The target is a resolvase from Cyanophyceae (cyanobacteria), or possibly a single domain of that protein. The site considered here takes in a stretch of β-strand and the helices and loops around it.

Target sequence: MKLSSYAKKIGVSYKTAHRWWKAGQISGYQLPTGTIIITEEQNYAREKIACIYARVDTIAEKQQLEKQAIKLEKYVIAKKYQIYKVHQEIASGFSDRRNLLNQVLRDDNYNILIVEDCDKLAANGINYIKILLEKTGKKLEIVNFCLSS

Starting sequence of the 75-residue minibinder: GLNFEPGMSAAELTAIARQELIDAARFLREMPRRAAEATRRSGRQYSFSYDPNVMPEARPRVARELRAGIRSNAQ

Predicted starting complex, target first:
């Protein structure tokens, strides 16, 4: 498939997909016309790029923050996703001024946001965050929901 | 977290609270360094942020109850 179609499929910007192809992180070749074609077999292994977001409300929960991040990393590795970034934030789930969450929502270099459960992402407005992610080609994956079926 | 037992003196409660603040301050100084070290070791980008407006208290149960109350009142 074309690099542009690949970028759309995996939920990253064209600039990001182009950077990955030039770095050899995704496999493909360039036609004489300049069009870049991505080979599908290798792309399955690199299609899912995970951003991990861990959060607790207060500094009193600092150890739980570290345990949360470790749990999420293990989950992502077991799912064979690539880990892009691991964010650990101490902030209220009611705050809309969270430094790292705001960075996560603006970042185009991943396609799956990983959180332990809903209240770790936000105390309110989860569905709005999910819609924003989906409009930018990203998915929200809640680990406790996925494990509790 | 803060450990409170019935019958504790004001001095004992103050000492426990003071120790928790010391431990929190140490953690806040160390976490950016540990994130940078983990980044170097693994090649993964680790980042840490602390909102200074969050009170150092055991708030997760309180936050969940407030969220439930806000939803109830907003309906």

On the target, the strand residues ran from Lys85 to Ala91, with Ile59, Lys62, Glu66, Glu73 and Leu100 among their neighbors. Nothing was measured experimentally: all structures and binding outcomes were computational predictions. Each step applied replacements to the template, meaning the best design so far. The first template was the starting binder, which could not be placed on the target with confidence.

In step 1, the M31Q change within the binder did not appreciably alter its predicted affinity for the target. It exchanged a hydrophobic methionine in the first helix for a polar side chain of similar length. Neither version had a reliable placement, so there were no contacts to compare, and the template kept Met31.

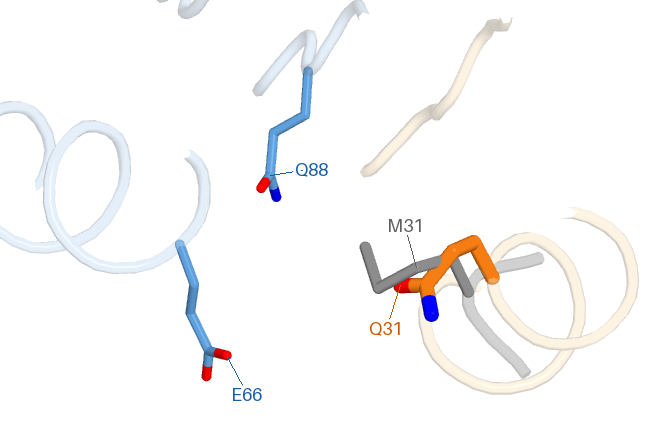
M31Q near target Glu66 and Gln88, with the old side chain in gray, the new one in orange and target residues in blue. Throughout, dashed lines are the polar contacts of just the one model drawn; the discussion ignores those that don't recur across predictions.

Step 2 made the replacement F27R, and the predicted outcome for binding was a decline. An aromatic ring in the binder's first helix gave way to a flexible, positively charged side chain. The loss of hydrophobic surface may have mattered, but with both placements uncertain, no contact could explain the result. Phe27 stayed.

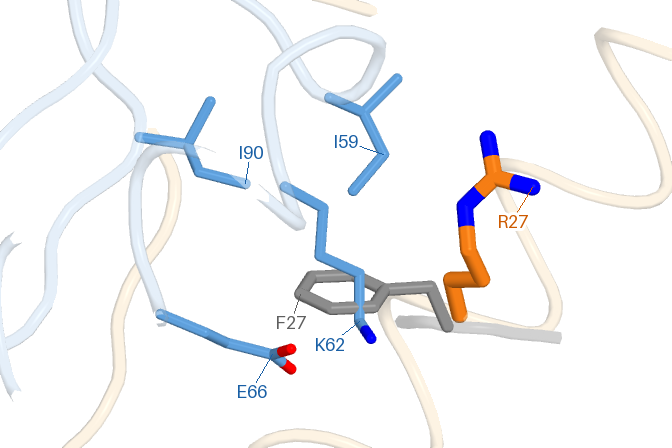
F27R with target Ile59, Lys62, Glu66 and Ile90.

When the binder underwent Y50A+D51E in step 3, its complex with the target was predicted to form more readily. The binder now had a defined position. Ala50, at the end of its strand, only grazed target Ile90. In the following loop, Glu51 hydrogen-bonded backbone to backbone with Ile90, rested against target Ala91, and made hydrogen bonds to target Ser95 and the backbone of Ser92.

Glutamate carries the same charge as aspartate but reaches farther, which may have helped it meet this target loop, although this step alone could not separate the two replacements. Both entered the template.

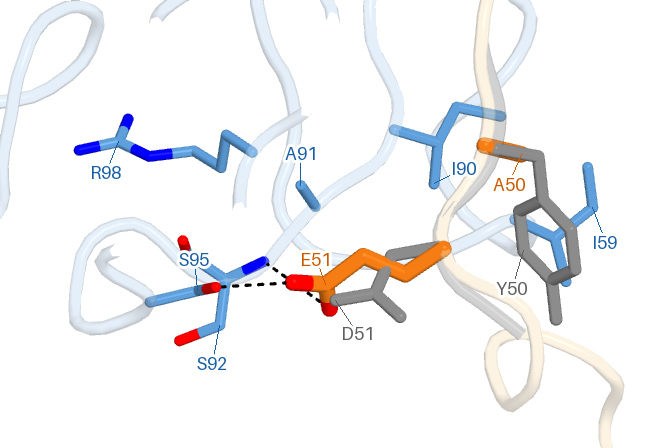
Y50A+D51E with target Ile59, Ile90, Ala91, Ser92, Ser95 and Arg98.

In step 4, the D23E+R44E change greatly decreased the binder's predicted affinity. Binder Asp23, in the first helix, had made no lasting contact, whereas Arg44, in the loop before the strand, had formed a salt bridge with target Glu73 and leaned on Ile83. The variant no longer docked reliably. Repulsion between the new Glu44 and target Glu73 was a plausible cause, though D23E could not be ruled out. Neither was kept.

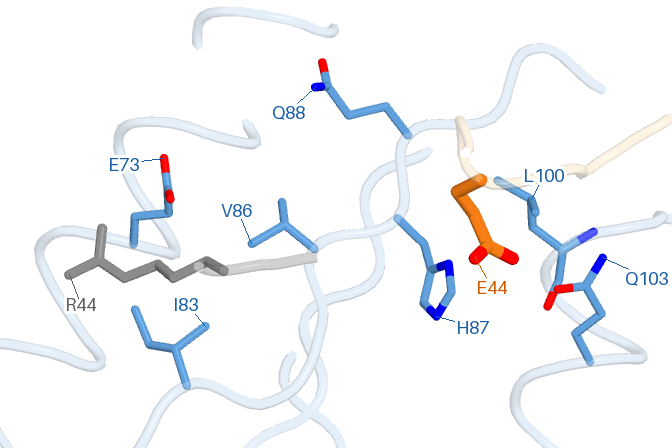
R44E laid onto the earlier design's pose, with target Glu73, Ile83, Val86, His87, Gln88, Leu100 and Gln103.

Step 5 introduced F27R+S47A, and the computed outcome was a steep decline in binding. In the template, Phe27 lay against target Ile59, Lys62 and Ile90. Binder Ser47 paired its backbone with target Val86 and Gln88 and touched Leu100. The variant had no dependable placement and was dropped. Alanine can make the same backbone bonds, while arginine would bring a positive charge beside isoleucines and a lysine. Together with step 2, this made F27R the likelier cause.

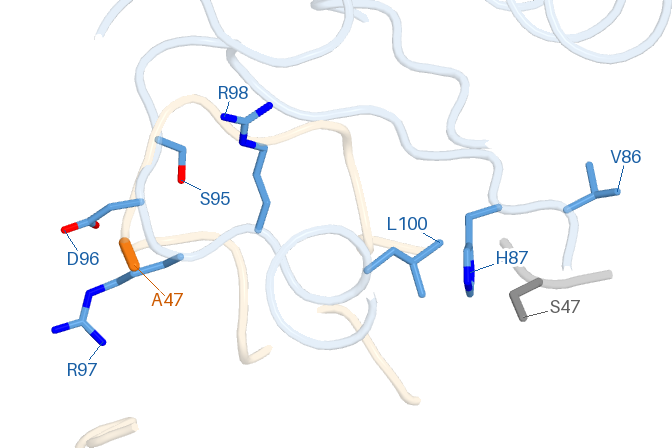
S47A overlaid on the earlier design's pose, with target residues including Val86, His87 and Leu100.

With A24S+R44V in step 6, the complex was expected to form more readily. Ser24, in the binder's first helix, sat against target Ile59 as alanine had. Val44 gave up the salt bridge to target Glu73 but kept contact with Ile83 and added Lys85, so a compact hydrophobic side chain seemed adequate there. Elsewhere, binder Glu20 gained a salt bridge with target Lys62, and Phe27 met target Glu66. Neither replacement could be credited alone, and both joined the template.

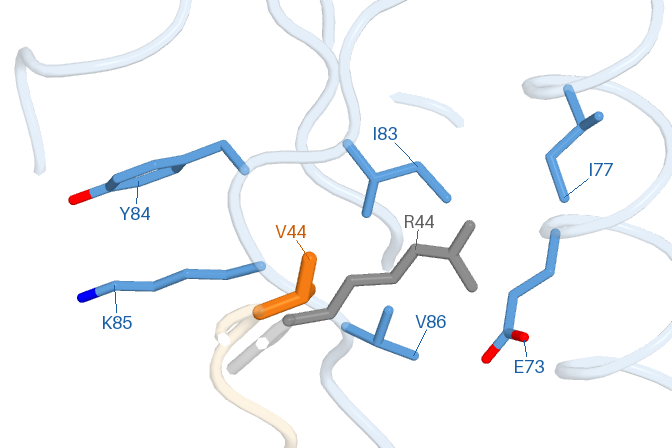
R44V with target Glu73, Ile77, Ile83, Tyr84, Lys85 and Val86.

The L28Y+Y46Q change of step 7 sharply lowered the binder's predicted affinity. Leu28, in its first helix, had rested on target Ile59. Tyr46, on its strand, had lain against target Glu73 and Val86 while hydrogen-bonding to Glu73. No reliable complex remained, and the pair was discarded. Tyrosine may have been too bulky at position 28, or glutamine may have failed to replace the broad ring at position 46.

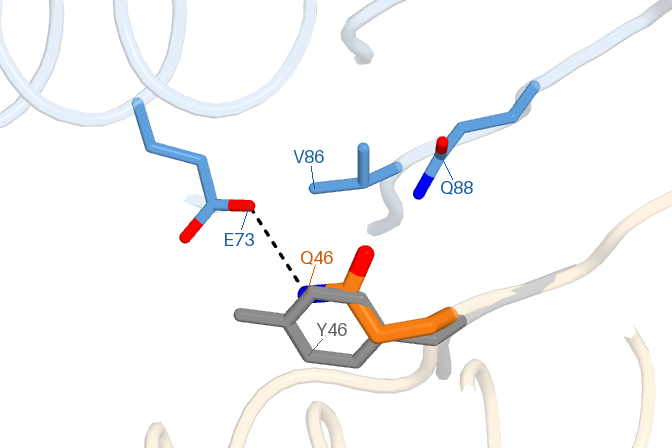
Y46Q with target Glu73, Val86 and Gln88.

Step 8 made the single replacement P60R, and the predicted outcome for binding was a large improvement. Neither proline nor arginine at this position in the binder's second helix made a persistent contact with the target. The differences lay elsewhere: binder Phe27 regained contact with target Ile90, Val54 reached target Ile59, and Glu51 lost its hydrogen bond to target Ser95.

Proline lacks the backbone NH used in helical hydrogen bonding, so removing it may have let the helix settle into a more useful position. The contacts alone did not explain the size of the gain. Arg60 was carried forward.

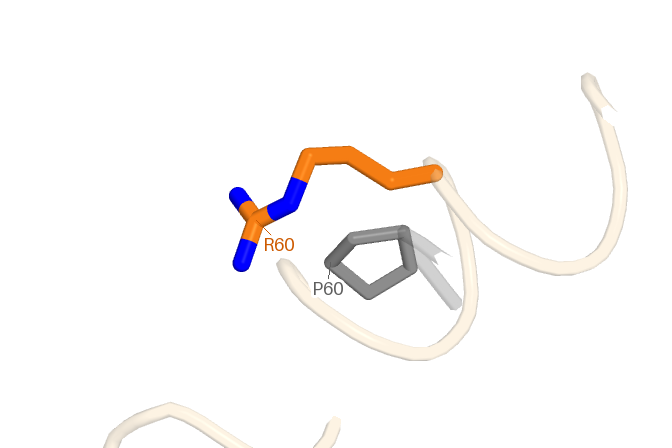
P60R, with no target residue close enough to be drawn.

When the binder underwent F48Y+S49E in step 9, the complex was predicted to form less readily. Phe48, on the binder's strand, had touched target Leu65, Gln88 and Ile90, but Tyr48 no longer met Ile90. Glu49 kept serine's backbone bonds to target Gln88 and Ile90 and its contact with Leu100, and added a hydrogen bond to Asn99. That addition was evidently not enough. A hydroxyl in largely hydrophobic surroundings, or a charge beside Leu100, may have been costly. The template was unchanged.

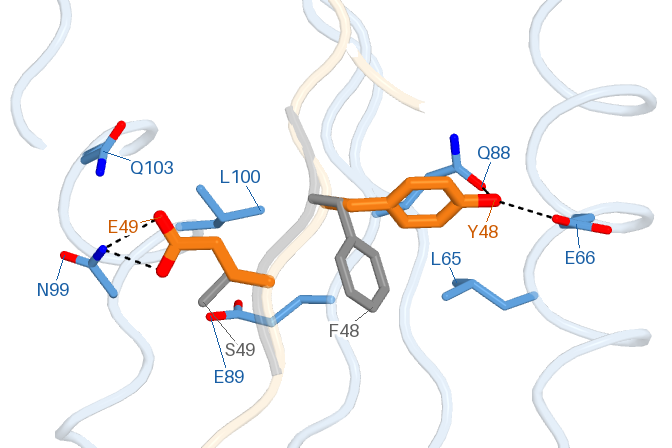
F48Y+S49E with target residues including Leu65, Gln88, Asn99 and Leu100.

In step 10, the S24D+R34N change in the binder's first helix left its predicted affinity about the same. Ser24 by now hydrogen-bonded to target Lys62, and Asp24 turned this into a salt bridge while still touching Ile59. Asn34, however, lost the salt bridge that Arg34 had made with target Glu66. The effects may have cancelled, or both may have been small. Neither replacement was adopted.

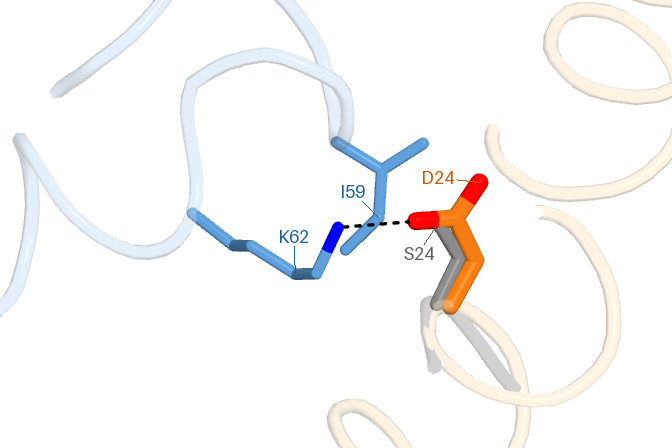
S24D with target Ile59 and Lys62.

Step 11 restored a starting residue through A50Y, and the computed outcome was essentially no change in binding. Binder Ala50 now sat against target Ile90, whereas the much larger tyrosine only brushed it. The ring thus seemed to offer nothing extra. Its tolerance also suggested that D51E had mattered more in step 3, although the template had changed since then. Ala50 remained.

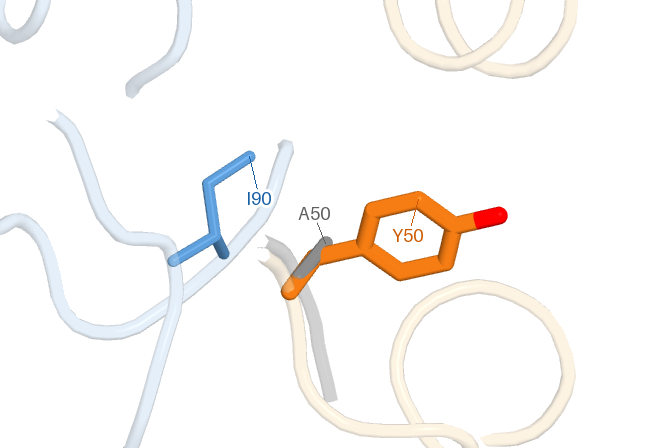
A50Y beside target Ile90.

With M31N+S47T in step 12, the complex was expected to form far less readily. Binder Met31 had only skimmed target Glu66 and Gln88, while Ser47 lay within the paired strand. The variant could not be placed reliably and was set aside. Asparagine is poorly suited to helices and may have unsettled the first one, but the old contacts did not reveal which replacement was responsible.

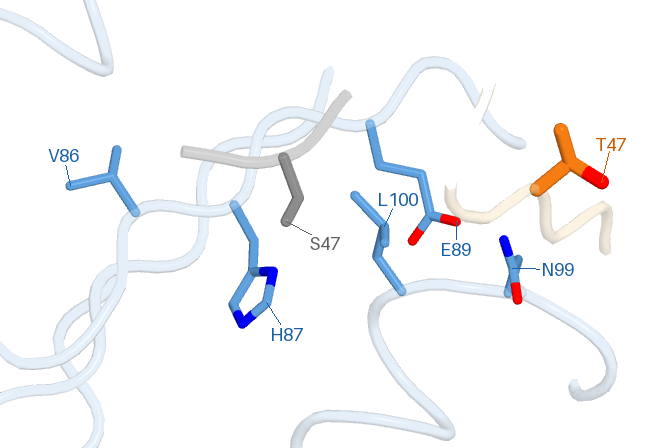
S47T laid onto the earlier design's pose, with target Val86, His87, Glu89, Asn99 and Leu100.

In step 13, the S47V change did not noticeably alter the binder's modelled affinity. Val47 preserved the backbone bonds to target Val86 and Gln88 and the contact with Leu100, and also touched Lys85 and His87. The position therefore appeared to work mainly through its backbone. Since valine resembles threonine in shape, branching alone was unlikely to explain step 12, which shifted suspicion toward M31N. The template kept Ser47.

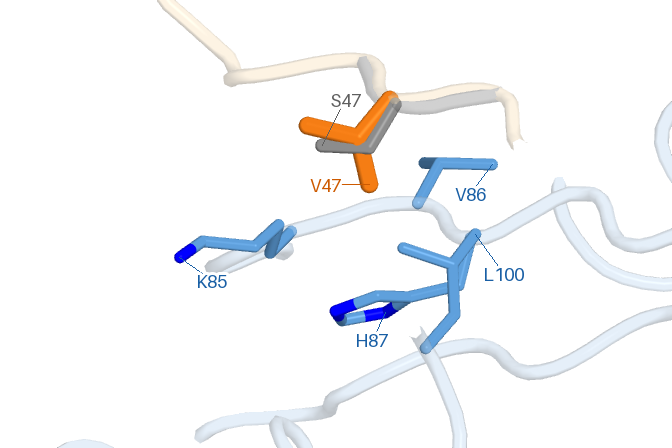
S47V with target Lys85, Val86, His87 and Leu100.

Step 14 introduced S24W+Y46L, and the predicted outcome for binding was a large decline. The binder lost its defined position on the target. Tryptophan may have crowded the space where Ser24 met target Ile59 and Lys62. Leucine, though hydrophobic, could supply neither the flat ring of Tyr46 nor its hydrogen bond to target Glu73. Either could have contributed, and both were dropped.

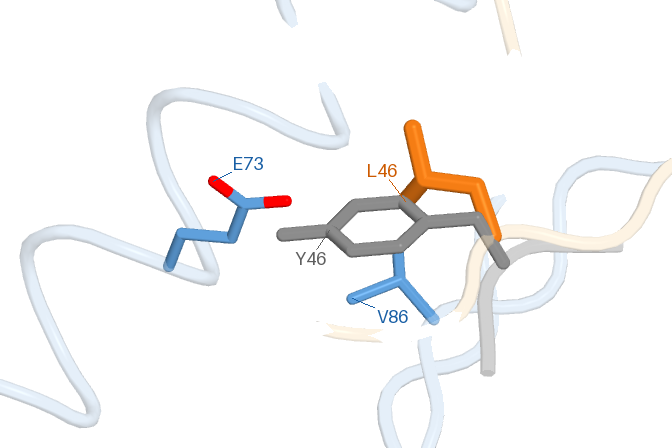
Y46L with target Glu73 and Val86.

When the binder underwent Y46K+R61S in step 15, its complex was predicted to form much less readily. Lysine might in principle have paired with target Glu73, but no trustworthy placement emerged, and the template stood. Arg61, in the binder's second helix, had made only glancing contact with target Ile59 and Ala60, so the loss of Tyr46 was the more likely cause. Glutamine, leucine and lysine there had all accompanied large predicted losses, although always alongside another replacement.

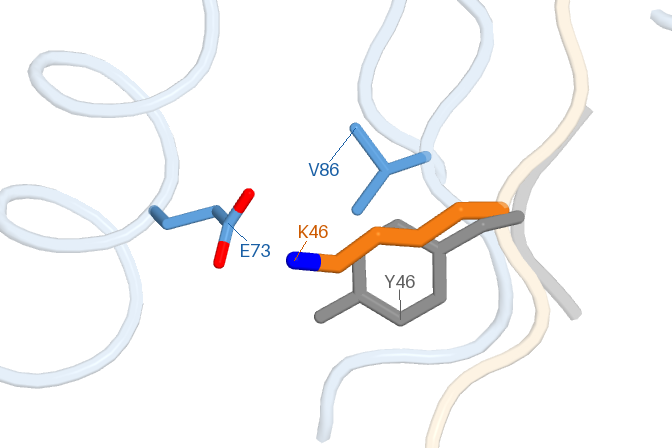
Y46K with target Glu73 and Val86.

The Q45E change of step 16 left the binder's predicted affinity much as it was. Like glutamine, Glu45 on the binder's strand lay against target Lys85 and paired its backbone with Val86. It added a salt bridge to Lys85, and binder Ser47 gained a hydrogen bond to target His87. Such polar pairs may barely repay the cost of displacing water, which would fit this result. Gln45 was retained.

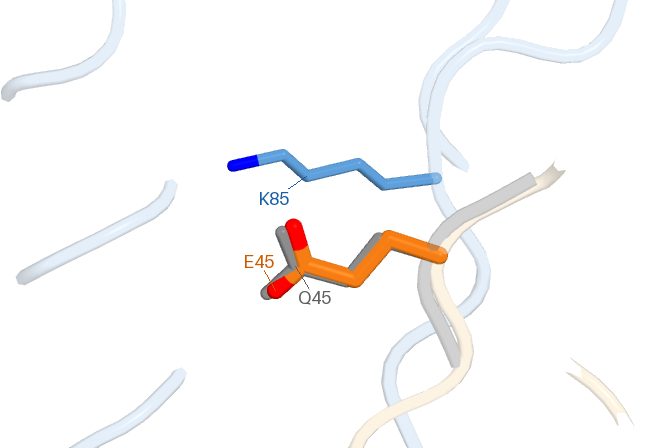
Q45E beside target Lys85.

Step 17 made the replacements F27Y+A50Y, and the computed outcome was a steep decline in binding. Both tyrosines touched target Ile59 and Ile90, but Tyr27 lacked phenylalanine's contacts with target Lys62 and Glu66. Binder Glu20 lost its salt bridge to Lys62, and Ser24 parted from both Ile59 and Lys62. New contacts from binder Ser47 to target His87 and from Glu51 to target Ser95 did not compensate.

Because A50Y alone had been neutral, the added hydroxyl at position 27 probably displaced the first helix, perhaps with the two rings competing for space. The pair was rejected.

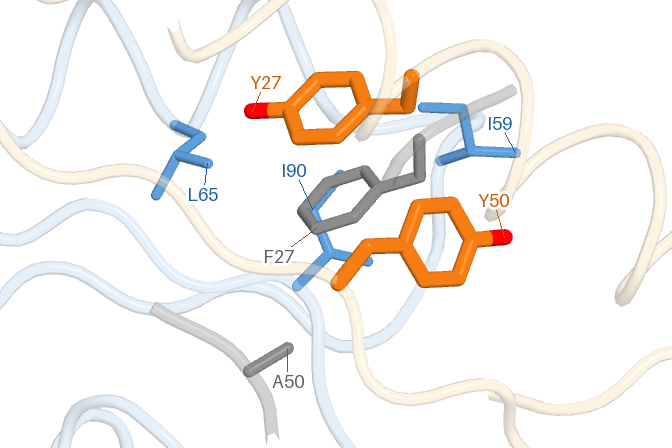
F27Y+A50Y with target Ile59, Leu65 and Ile90, the old binder laid onto the new pose.

With I22R+A74N in step 18, the complex was expected to form about as readily as before. Position 22 in the binder's first helix and position 74 in its second had no sustained contact with the target in either version. Binder Glu51 lost its hydrogen bond to the backbone of target Ser92 at little apparent cost. Neither replacement was kept.

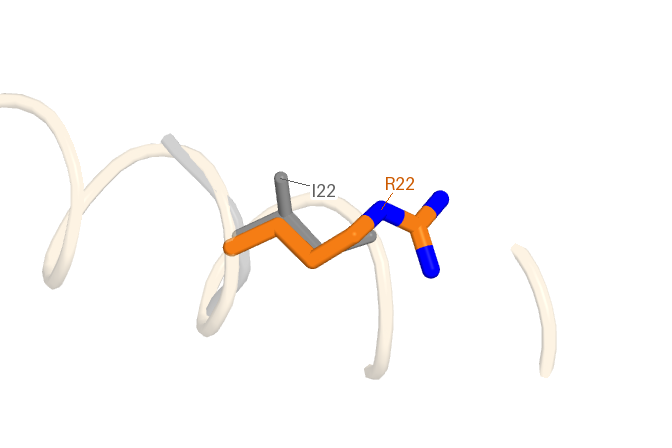
I22R, with no target residue near enough to be shown.

The best design overall was the template established in step 8, carrying A24S+R44V+Y50A+D51E+P60R. Its predicted binding was far better than that of the starting binder, and its interface was modelled with confidence.

Final sequence: GLNFEPGMSAAELTAIARQELIDSARFLREMPRRAAEATRRSGVQYSFSAEPNVMPEARRRVARELRAGIRSNAQ

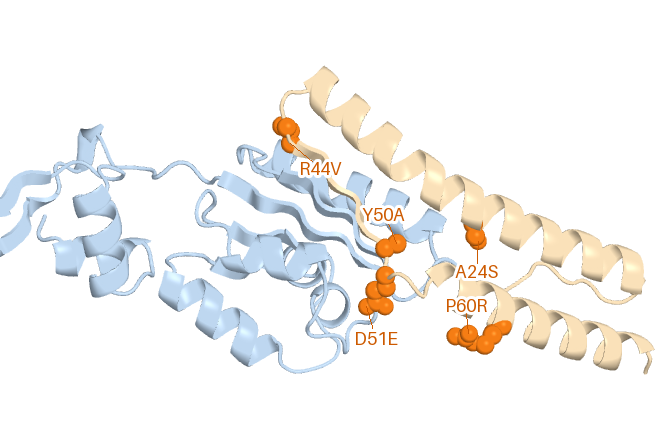
The whole final complex, with the target in pale blue, the binder in pale orange and the side chains that differ from the start as orange spheres.

The predictions favored a binder that paired its backbone, at positions 45, 47, 49 and 51, with target Val86, Gln88 and Ile90. Along this segment they preferred Tyr46 against target Glu73 and Val86, Phe48 against target Leu65 and Ile90, and Glu51 beside target Ala91 and Ser92, although these preferences came from paired replacements. Positions 45, 47 and 50 each tolerated an alternative side chain, and a compact valine served at 44.

In the binder's helices, the predictions favored hydrophobic Phe27, Leu28 and Val54 around target Ile59, a small polar residue at 24, and arginine over proline at 60, away from the interface. Binder Glu20 and Arg34 complemented target Lys62 and Glu66, but added salt bridges brought no clear predicted gain. The changes to avoid were a charge or hydroxyl at 27 and the loss of tyrosine at 46. With less certainty, the predictions also weighed against bulky rings at 24 or 28, asparagine at 31, an acid at 44, and Tyr48 combined with Glu49.